Biochemist: Our target is the UPF0180 protein GWK91_03665, from Bacillaceae. Its sequence is: MSRVGVEESLTDVKSALQEKGYDVVDLHSMNDAQNCDCCVVTGQDQNVMGMTSDVPDASVIQAKGMTAQDVLQEVEERMDRTS

We start from this 94-residue minibinder: SKKDRIIRKVFAKNWQINVYFLYRDNNKLLKNSKSKKLKKEAKRNIKVAKKMQKKAKKAYKKYGGSSLEYALFMMSDPEFWKVLRKYMLKQVFN

A model of the two together, with the target as the first chain:
């Protein structure tokens, strides 16, 4: 089962991932992320980081402007590429 | 050291998320802390996180992603190692 870290506030995203059978872990700190295959973060205050738009090999998905289904599709695409 | 090798391996795998949390956690400290000492440290750590983001973008253009050369280049900044070692030792080794 693939492990996906999700920031705690993204409850709709967590629910969608759990329904698909992913092992969802709450992200409270850096340590929580270390063993995740992919991480979903809000991106609200962190857009200046620019990580996913400027570096295409991204283990981090920013959920800003995305539905839970959009996020699920991104997670599935990245898991296929990394497995 | 043995701990330093472990930290470098974890950083090379997860550098994007590590920089994100370094920025997020220290930005929260800067906004919420009443301690001048903690705010000063948080400002320094935020500067390091932003420097690493710029360095990662430059290294990506040169090395094309997550290669070992890219990871080693990203880990060459001694100020970043000072900050990261402190956080990773608290998170990984208690």
């Amino acid at each position: 089962m693939s492990r996906v870290g999700v920031e705690e506030s993204l409850t709709d995203v967590k629910s969608a991932l759990q329904e698909k059978g992913y092992d969802v872990v709450d992200l409270h700190s850096m340590n929580d992320a270390q063993n995740c295959d992919c991480c979903v973060v809000t991106g609200q205050d962190q857009n200046v980081m620019g990580m996913t738009s400027d570096v295409p090999d991204a283990s981090v998905i920013q959920a800003k402007g995305m539905t839970a289904q959009d996020v699920l599709q991104e997670v599935e695409e990245r898991m296929d590429r990394t497995s | 050291s043995k701990k330093d090798r472990i930290i470098r391996k974890v950083f090379a795998k997860n550098w994007q998320i590590n920089v994100y949390f370094l920025y997020r956690d220290n930005n929260k400290l800067l906004k919420n802390s009443k301690s001048k000492k903690l705010k000063k440290e948080a400002k320094r750590n935020i500067k390091v996180a932003k420097k690493m983001q710029k360095k990662a973008k430059k290294a990506y253009k040169k090395y094309g992603g997550s290669s070992l050369e890219y990871a080693l280049f990203m880990m060459s900044d001694p100020e970043f190692w000072k900050v990261l070692r402190k956080y990773m030792l608290k998170q990984v080794f208690n």

Where does it sit?

Structural biologist: Its first helix lies against target strand residues Glu7, Cys39, Val41 and Val60, between helical Met30 and the loop carrying Val55 and Pro56. All structures and binding changes here are computed rather than measured.

Biochemist: What happens with valine in place of Phe21 and glycine in place of Leu22, in the binder's first helix?

Structural biologist: This mutant is predicted to diminish binding. Phe21 lay against target Leu27, Ser29 and Met30, while Leu22 grazed Met30. The mutant cannot be placed reliably; lost ring packing or a helix loosened by glycine could be responsible.

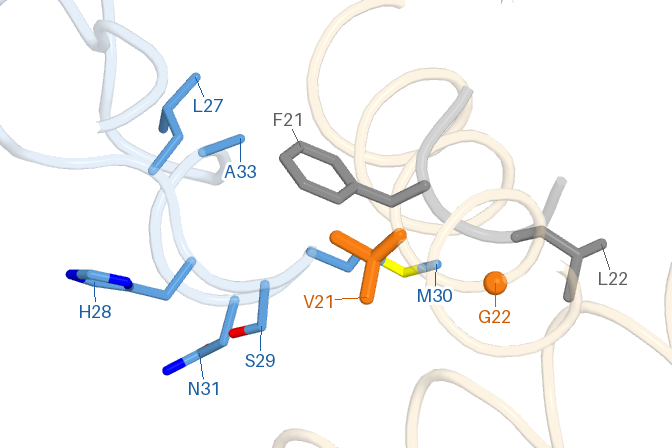
Valine and glycine in place of Phe21 and Leu22, overlaid on the earlier pose near target Leu27 and Met30, with old side chains gray, new ones orange and target residues blue. Here and below, any dashes link polar atoms that lie close in one sampled model; only those that persist from model to model count as bonds in the text.

Biochemist: And tryptophan in place of Ile17, with leucine in place of fourth-helix Val92?

Structural biologist: It is inferior by the score, so the parent sequence stays. First-helix Ile17 nestled among target Ala33, Cys39 and Val60, and Val92 brushed target Asn31. Tryptophan may be too bulky, though the mutant's placement is uncertain.

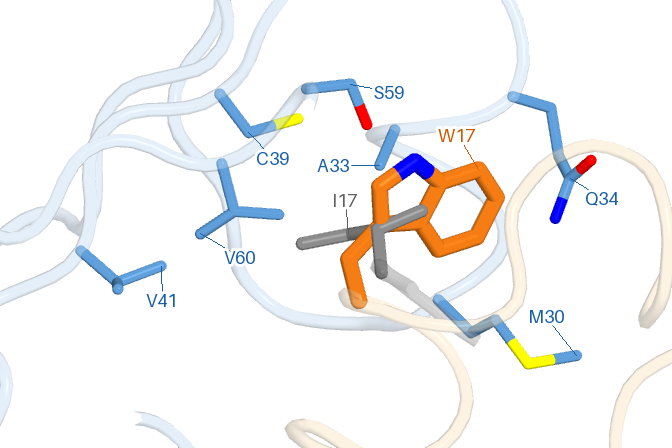
Tryptophan in place of Ile17, near target Ala33, Cys39 and Val60.

Biochemist: What about tryptophan in place of Asn18 and lysine in place of Ser66?

Structural biologist: Predicted binding is about unchanged, and neither is kept. Position 18 still meets target Met30 but loses its hydrogen bond to target Gln34. Loop position 66 makes no lasting contact either way.

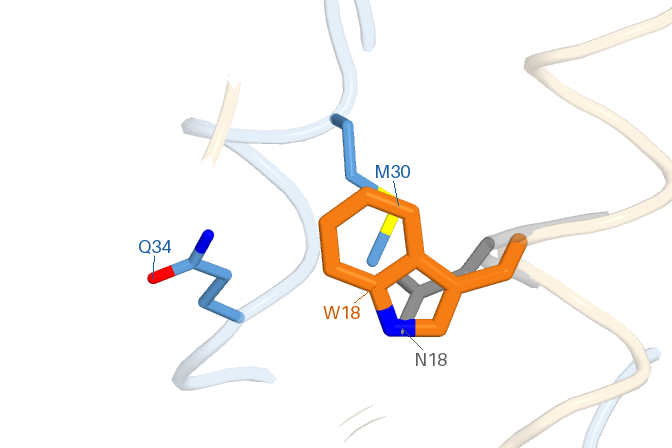
Tryptophan in place of Asn18, beside target Met30 and Gln34.

Biochemist: Valine in place of Tyr23, with leucine in place of Val92?

Structural biologist: The pair is predicted to boost binding and enters the parent sequence. Tyr23 only skimmed the target, whereas valine rests against its loop residues Asn47 and Val48. Leu92 has no consistent contact. The binder shifts, perhaps because the smaller side chain lets its first helix settle differently.

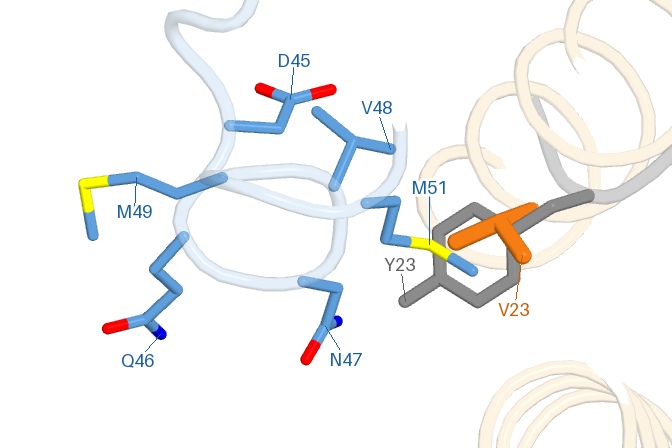
Valine in place of Tyr23, near target Asn47 and Val48.

Biochemist: How about isoleucine in place of Asn18 and arginine in place of Lys28, both in the first helix?

Structural biologist: That is expected to be a stronger binder, and both carry forward. Isoleucine keeps the contact with target Met30, plausibly suiting that nonpolar side chain better. Arginine just reaches target Glu7, where lysine had no regular partner.

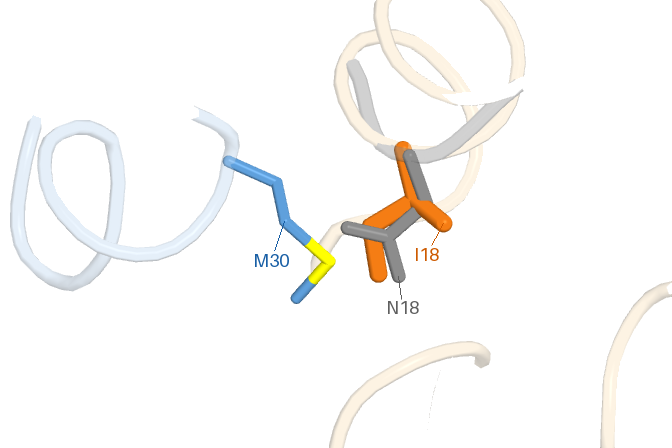
Isoleucine in place of Asn18, beside target Met30.

Biochemist: Then tyrosine in place of Arg28, with leucine in place of loop residue Gly65?

Structural biologist: Superior by the score, this becomes the parent sequence. Tyrosine loses the faint contact with target Glu7, and leucine, like glycine, merely grazes target Pro56. Binder Lys57 trades a salt bridge with target Asp54 for a hydrogen bond to the target's Ser53 backbone. These contacts don't clearly explain the gain.

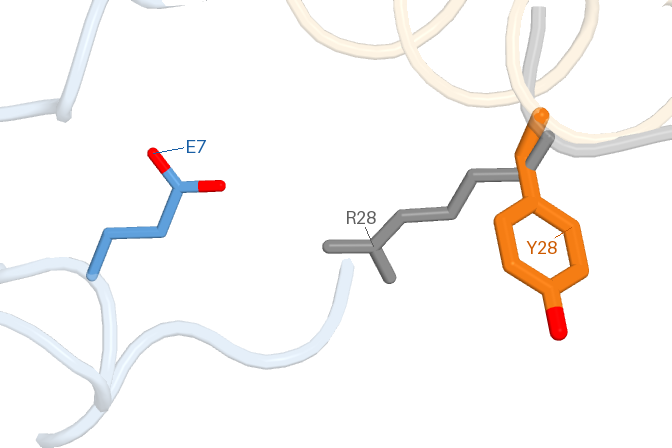
Tyrosine in place of Arg28, with target Glu7.

Biochemist: What of tryptophan in place of first-helix Val10 and arginine in place of Tyr28?

Structural biologist: Together they are predicted to boost binding, and both are kept. Valine hardly reached the target; tryptophan covers its Met30, Asn31 and Gln34. Arginine, unlike tyrosine, forms salt bridges with target Glu7 and Asp45. Added packing and charge pairing could both contribute.

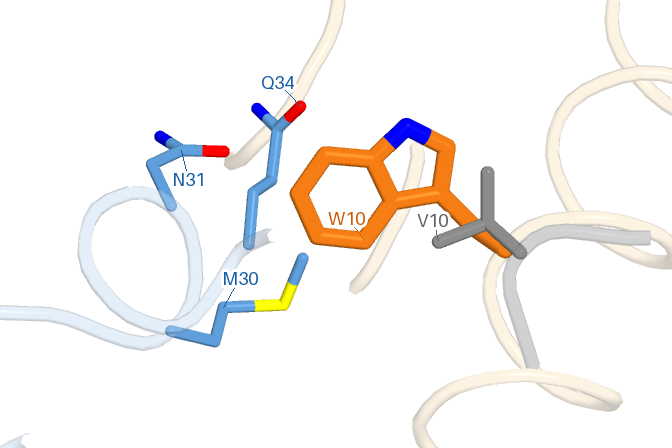
Tryptophan in place of Val10, near target Met30, Asn31 and Gln34.

Biochemist: Suppose we have histidine in place of both Arg28 and second-helix Tyr60?

Structural biologist: A weaker binder is expected. His28 loses both salt bridges, as one might expect of a shorter, mostly neutral side chain. His60 retains tyrosine's contacts with target Val55 and Pro56, but not Asp54.

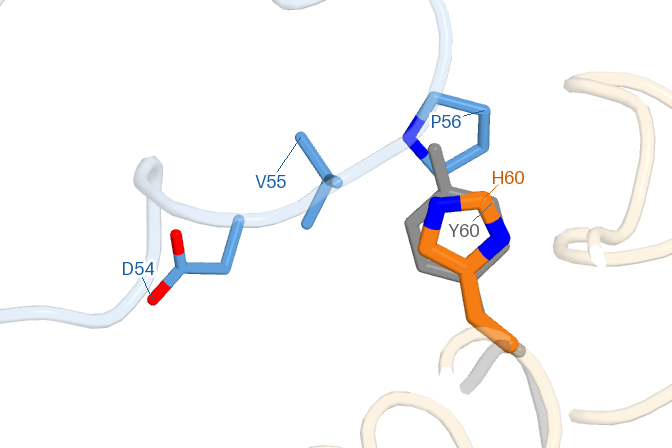
Histidine in place of Tyr60, near target Asp54, Val55 and Pro56.

Biochemist: And tyrosine in place of Gln16, with aspartate in place of Arg28?

Structural biologist: This is predicted to diminish binding greatly. First-helix Gln16 hydrogen-bonded to the target backbone at Pro56, Asp57 and Ser59; tyrosine bonds to target Thr52 and Gln62 instead. Aspartate forfeits the salt bridges and may be repelled by arginine's acidic partners.

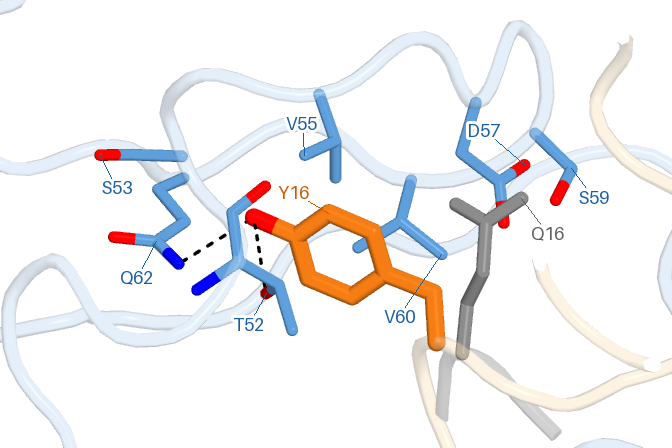
Tyrosine in place of Gln16, near target Thr52, Ser59 and Gln62.

Biochemist: Tryptophan in place of both Tyr20 and Tyr70?

Structural biologist: By the score, it is inferior. In the first helix, Trp20 still touches target Val41 but, lacking a hydroxyl, loses hydrogen bonds to the target's Glu7 and Gly43 backbone. Third-helix Trp70 keeps its contacts with target Val55 and Pro56, so position 20 seems the likelier cause.

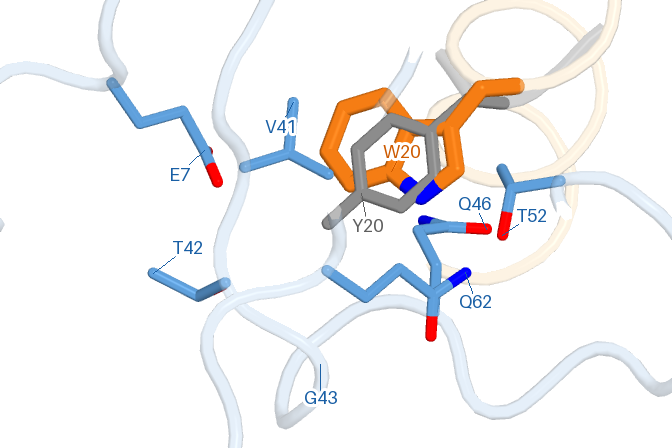
Tryptophan in place of Tyr20, near target Glu7, Val41 and Gly43.

Biochemist: How does arginine in place of Ile18 fare alongside valine in place of Phe21?

Structural biologist: The mutant is expected to be a much weaker binder. Arginine stays against target Met30, adding a hydrogen bond to its backbone, but brings charge beside a nonpolar side chain. Valine cannot reach target Leu27 as phenylalanine did, and binder Arg28 loses its salt bridge with target Asp45.

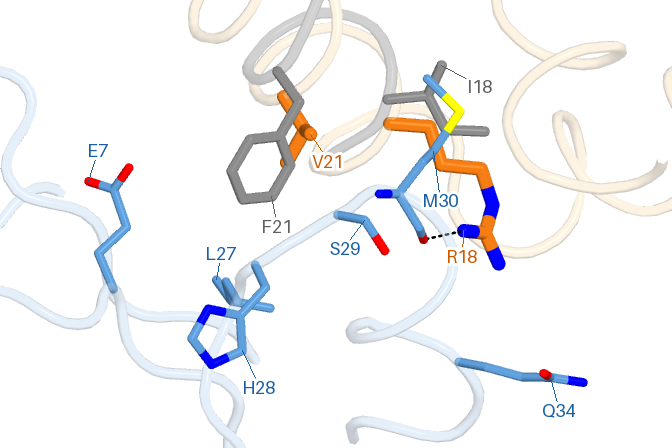
Arginine in place of Ile18 and valine in place of Phe21, near target Leu27 and Met30.

Biochemist: What about tyrosine in place of Lys13 and aspartate in place of Asn27, along the first helix?

Structural biologist: These substitutions are predicted to diminish binding. Tyrosine loses lysine's slight contact with target Asn35. Aspartate preserves the hydrogen bond to target Asn47 but sits near target Asp45, where like charges probably repel.

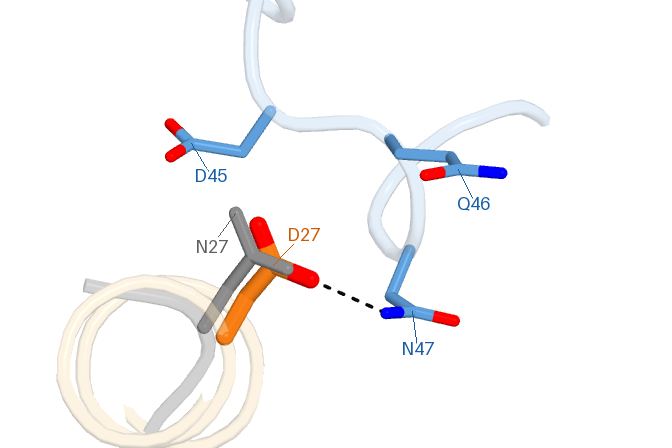
Aspartate in place of Asn27, near target Asp45, Gln46 and Asn47.

Biochemist: Leucine in place of Arg28, with valine in place of fourth-helix Gln91?

Structural biologist: That scores as inferior to the parent sequence. Valine preserves glutamine's contacts with target Met30 and Asn31. Leucine loses arginine's salt bridges, and a new one from binder Lys31 to target Asp45 apparently fails to compensate.

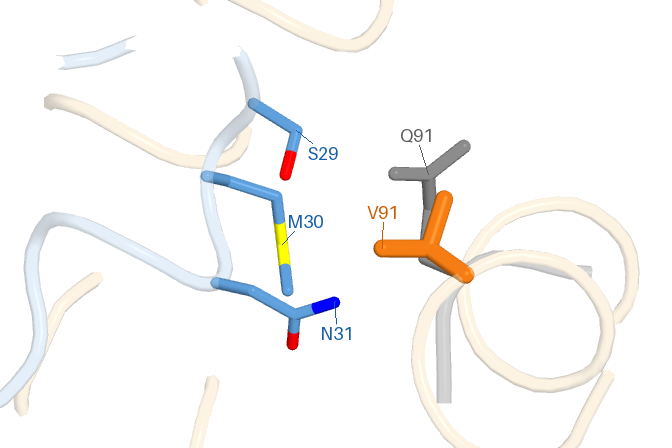
Valine in place of Gln91, near target Ser29, Met30 and Asn31.

Biochemist: And isoleucine in place of first-helix Trp15, with threonine in place of second-helix Lys57?

Structural biologist: Binding is predicted to diminish sharply. Trp15 lay against target Val55 and Pro56, which isoleucine fails to engage. Threonine touches target Asp54 but loses lysine's hydrogen bonds to the target backbone at Gly50 and Ser53. Both may be too short to hold this loop.

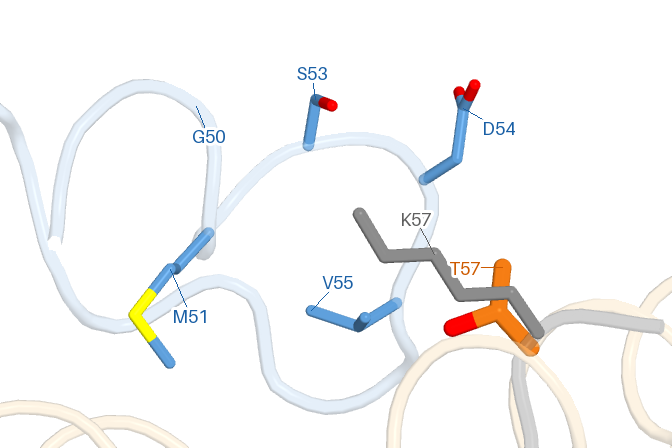
Threonine in place of Lys57, near target Gly50, Ser53 and Asp54.

Biochemist: What about tyrosine in place of Trp10 and methionine in place of Trp15?

Structural biologist: This is expected to be a weaker binder. Tyrosine keeps target Met30 and Gln34 but loses Asn31, while methionine loses target Val55 and only brushes Pro56. Broad tryptophan rings seem to cover these surfaces better.

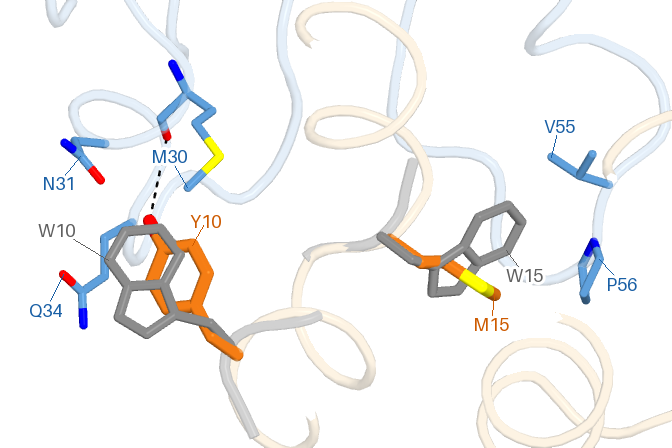
Tyrosine in place of Trp10 and methionine in place of Trp15, near target Met30, Gln34 and Pro56.

Biochemist: Asparagine in place of Ile18, with glutamate in place of second-helix Leu38?

Structural biologist: The mutant is inferior by the score. Asparagine still meets target Met30, perhaps less favorably because it is polar, and binder Trp10 loses contact with target Met30 and Asn31. Position 38 has no steady partner in either form, though it could affect the fold.

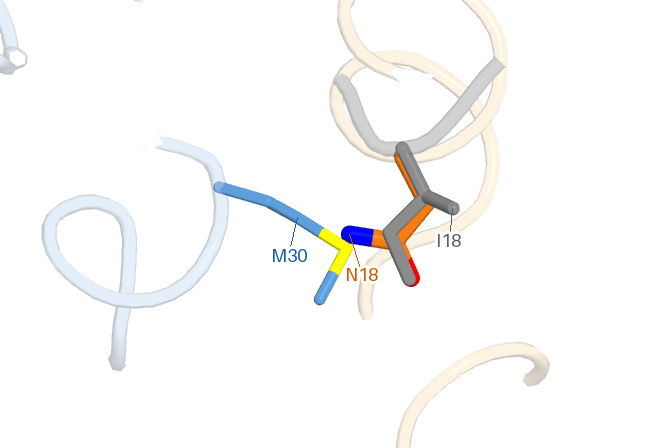
Asparagine in place of Ile18, beside target Met30.

Biochemist: Which design comes out best?

Structural biologist: The one carrying Trp10, Ile18, Val23, Arg28, Leu65 and Leu92. It is far superior to the start by the score, with a confidently predicted interface: SKKDRIIRKWFAKNWQIIVYFLVRDNNRLLKNSKSKKLKKEAKRNIKVAKKMQKKAKKAYKKYGLSSLEYALFMMSDPEFWKVLRKYMLKQLFN

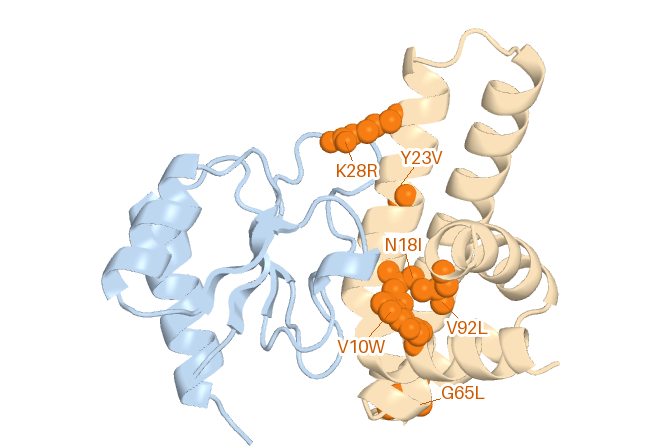
The final complex, with the target pale blue, the binder pale orange and side chains differing from the start as orange spheres.

Biochemist: So what does this target want from a binder?

Structural biologist: Substitutions came in pairs, so individual roles are inferred. The predictions favor a first helix that surrounds target Met30 with nonpolar Trp10, Ile18 and Phe21, supported by the fourth helix. They favor compact hydrophobic side chains at binder positions 17 and 23, and aromatic Trp15 and Tyr60 against target Val55 and Pro56.

Around this packing, binder Gln16, Tyr20 and Lys57 supply hydrogen bonds to the target backbone. Binder Arg24 and Arg28 meet the target's acidic Glu7 and Asp45 region, although one improved mutant did without Arg28. The predictions discourage acidic side chains at binder positions 27 and 28, tryptophan at 17 or 20, asparagine or arginine at 18, and shrinking the aromatics at 10, 15, 21 and 60.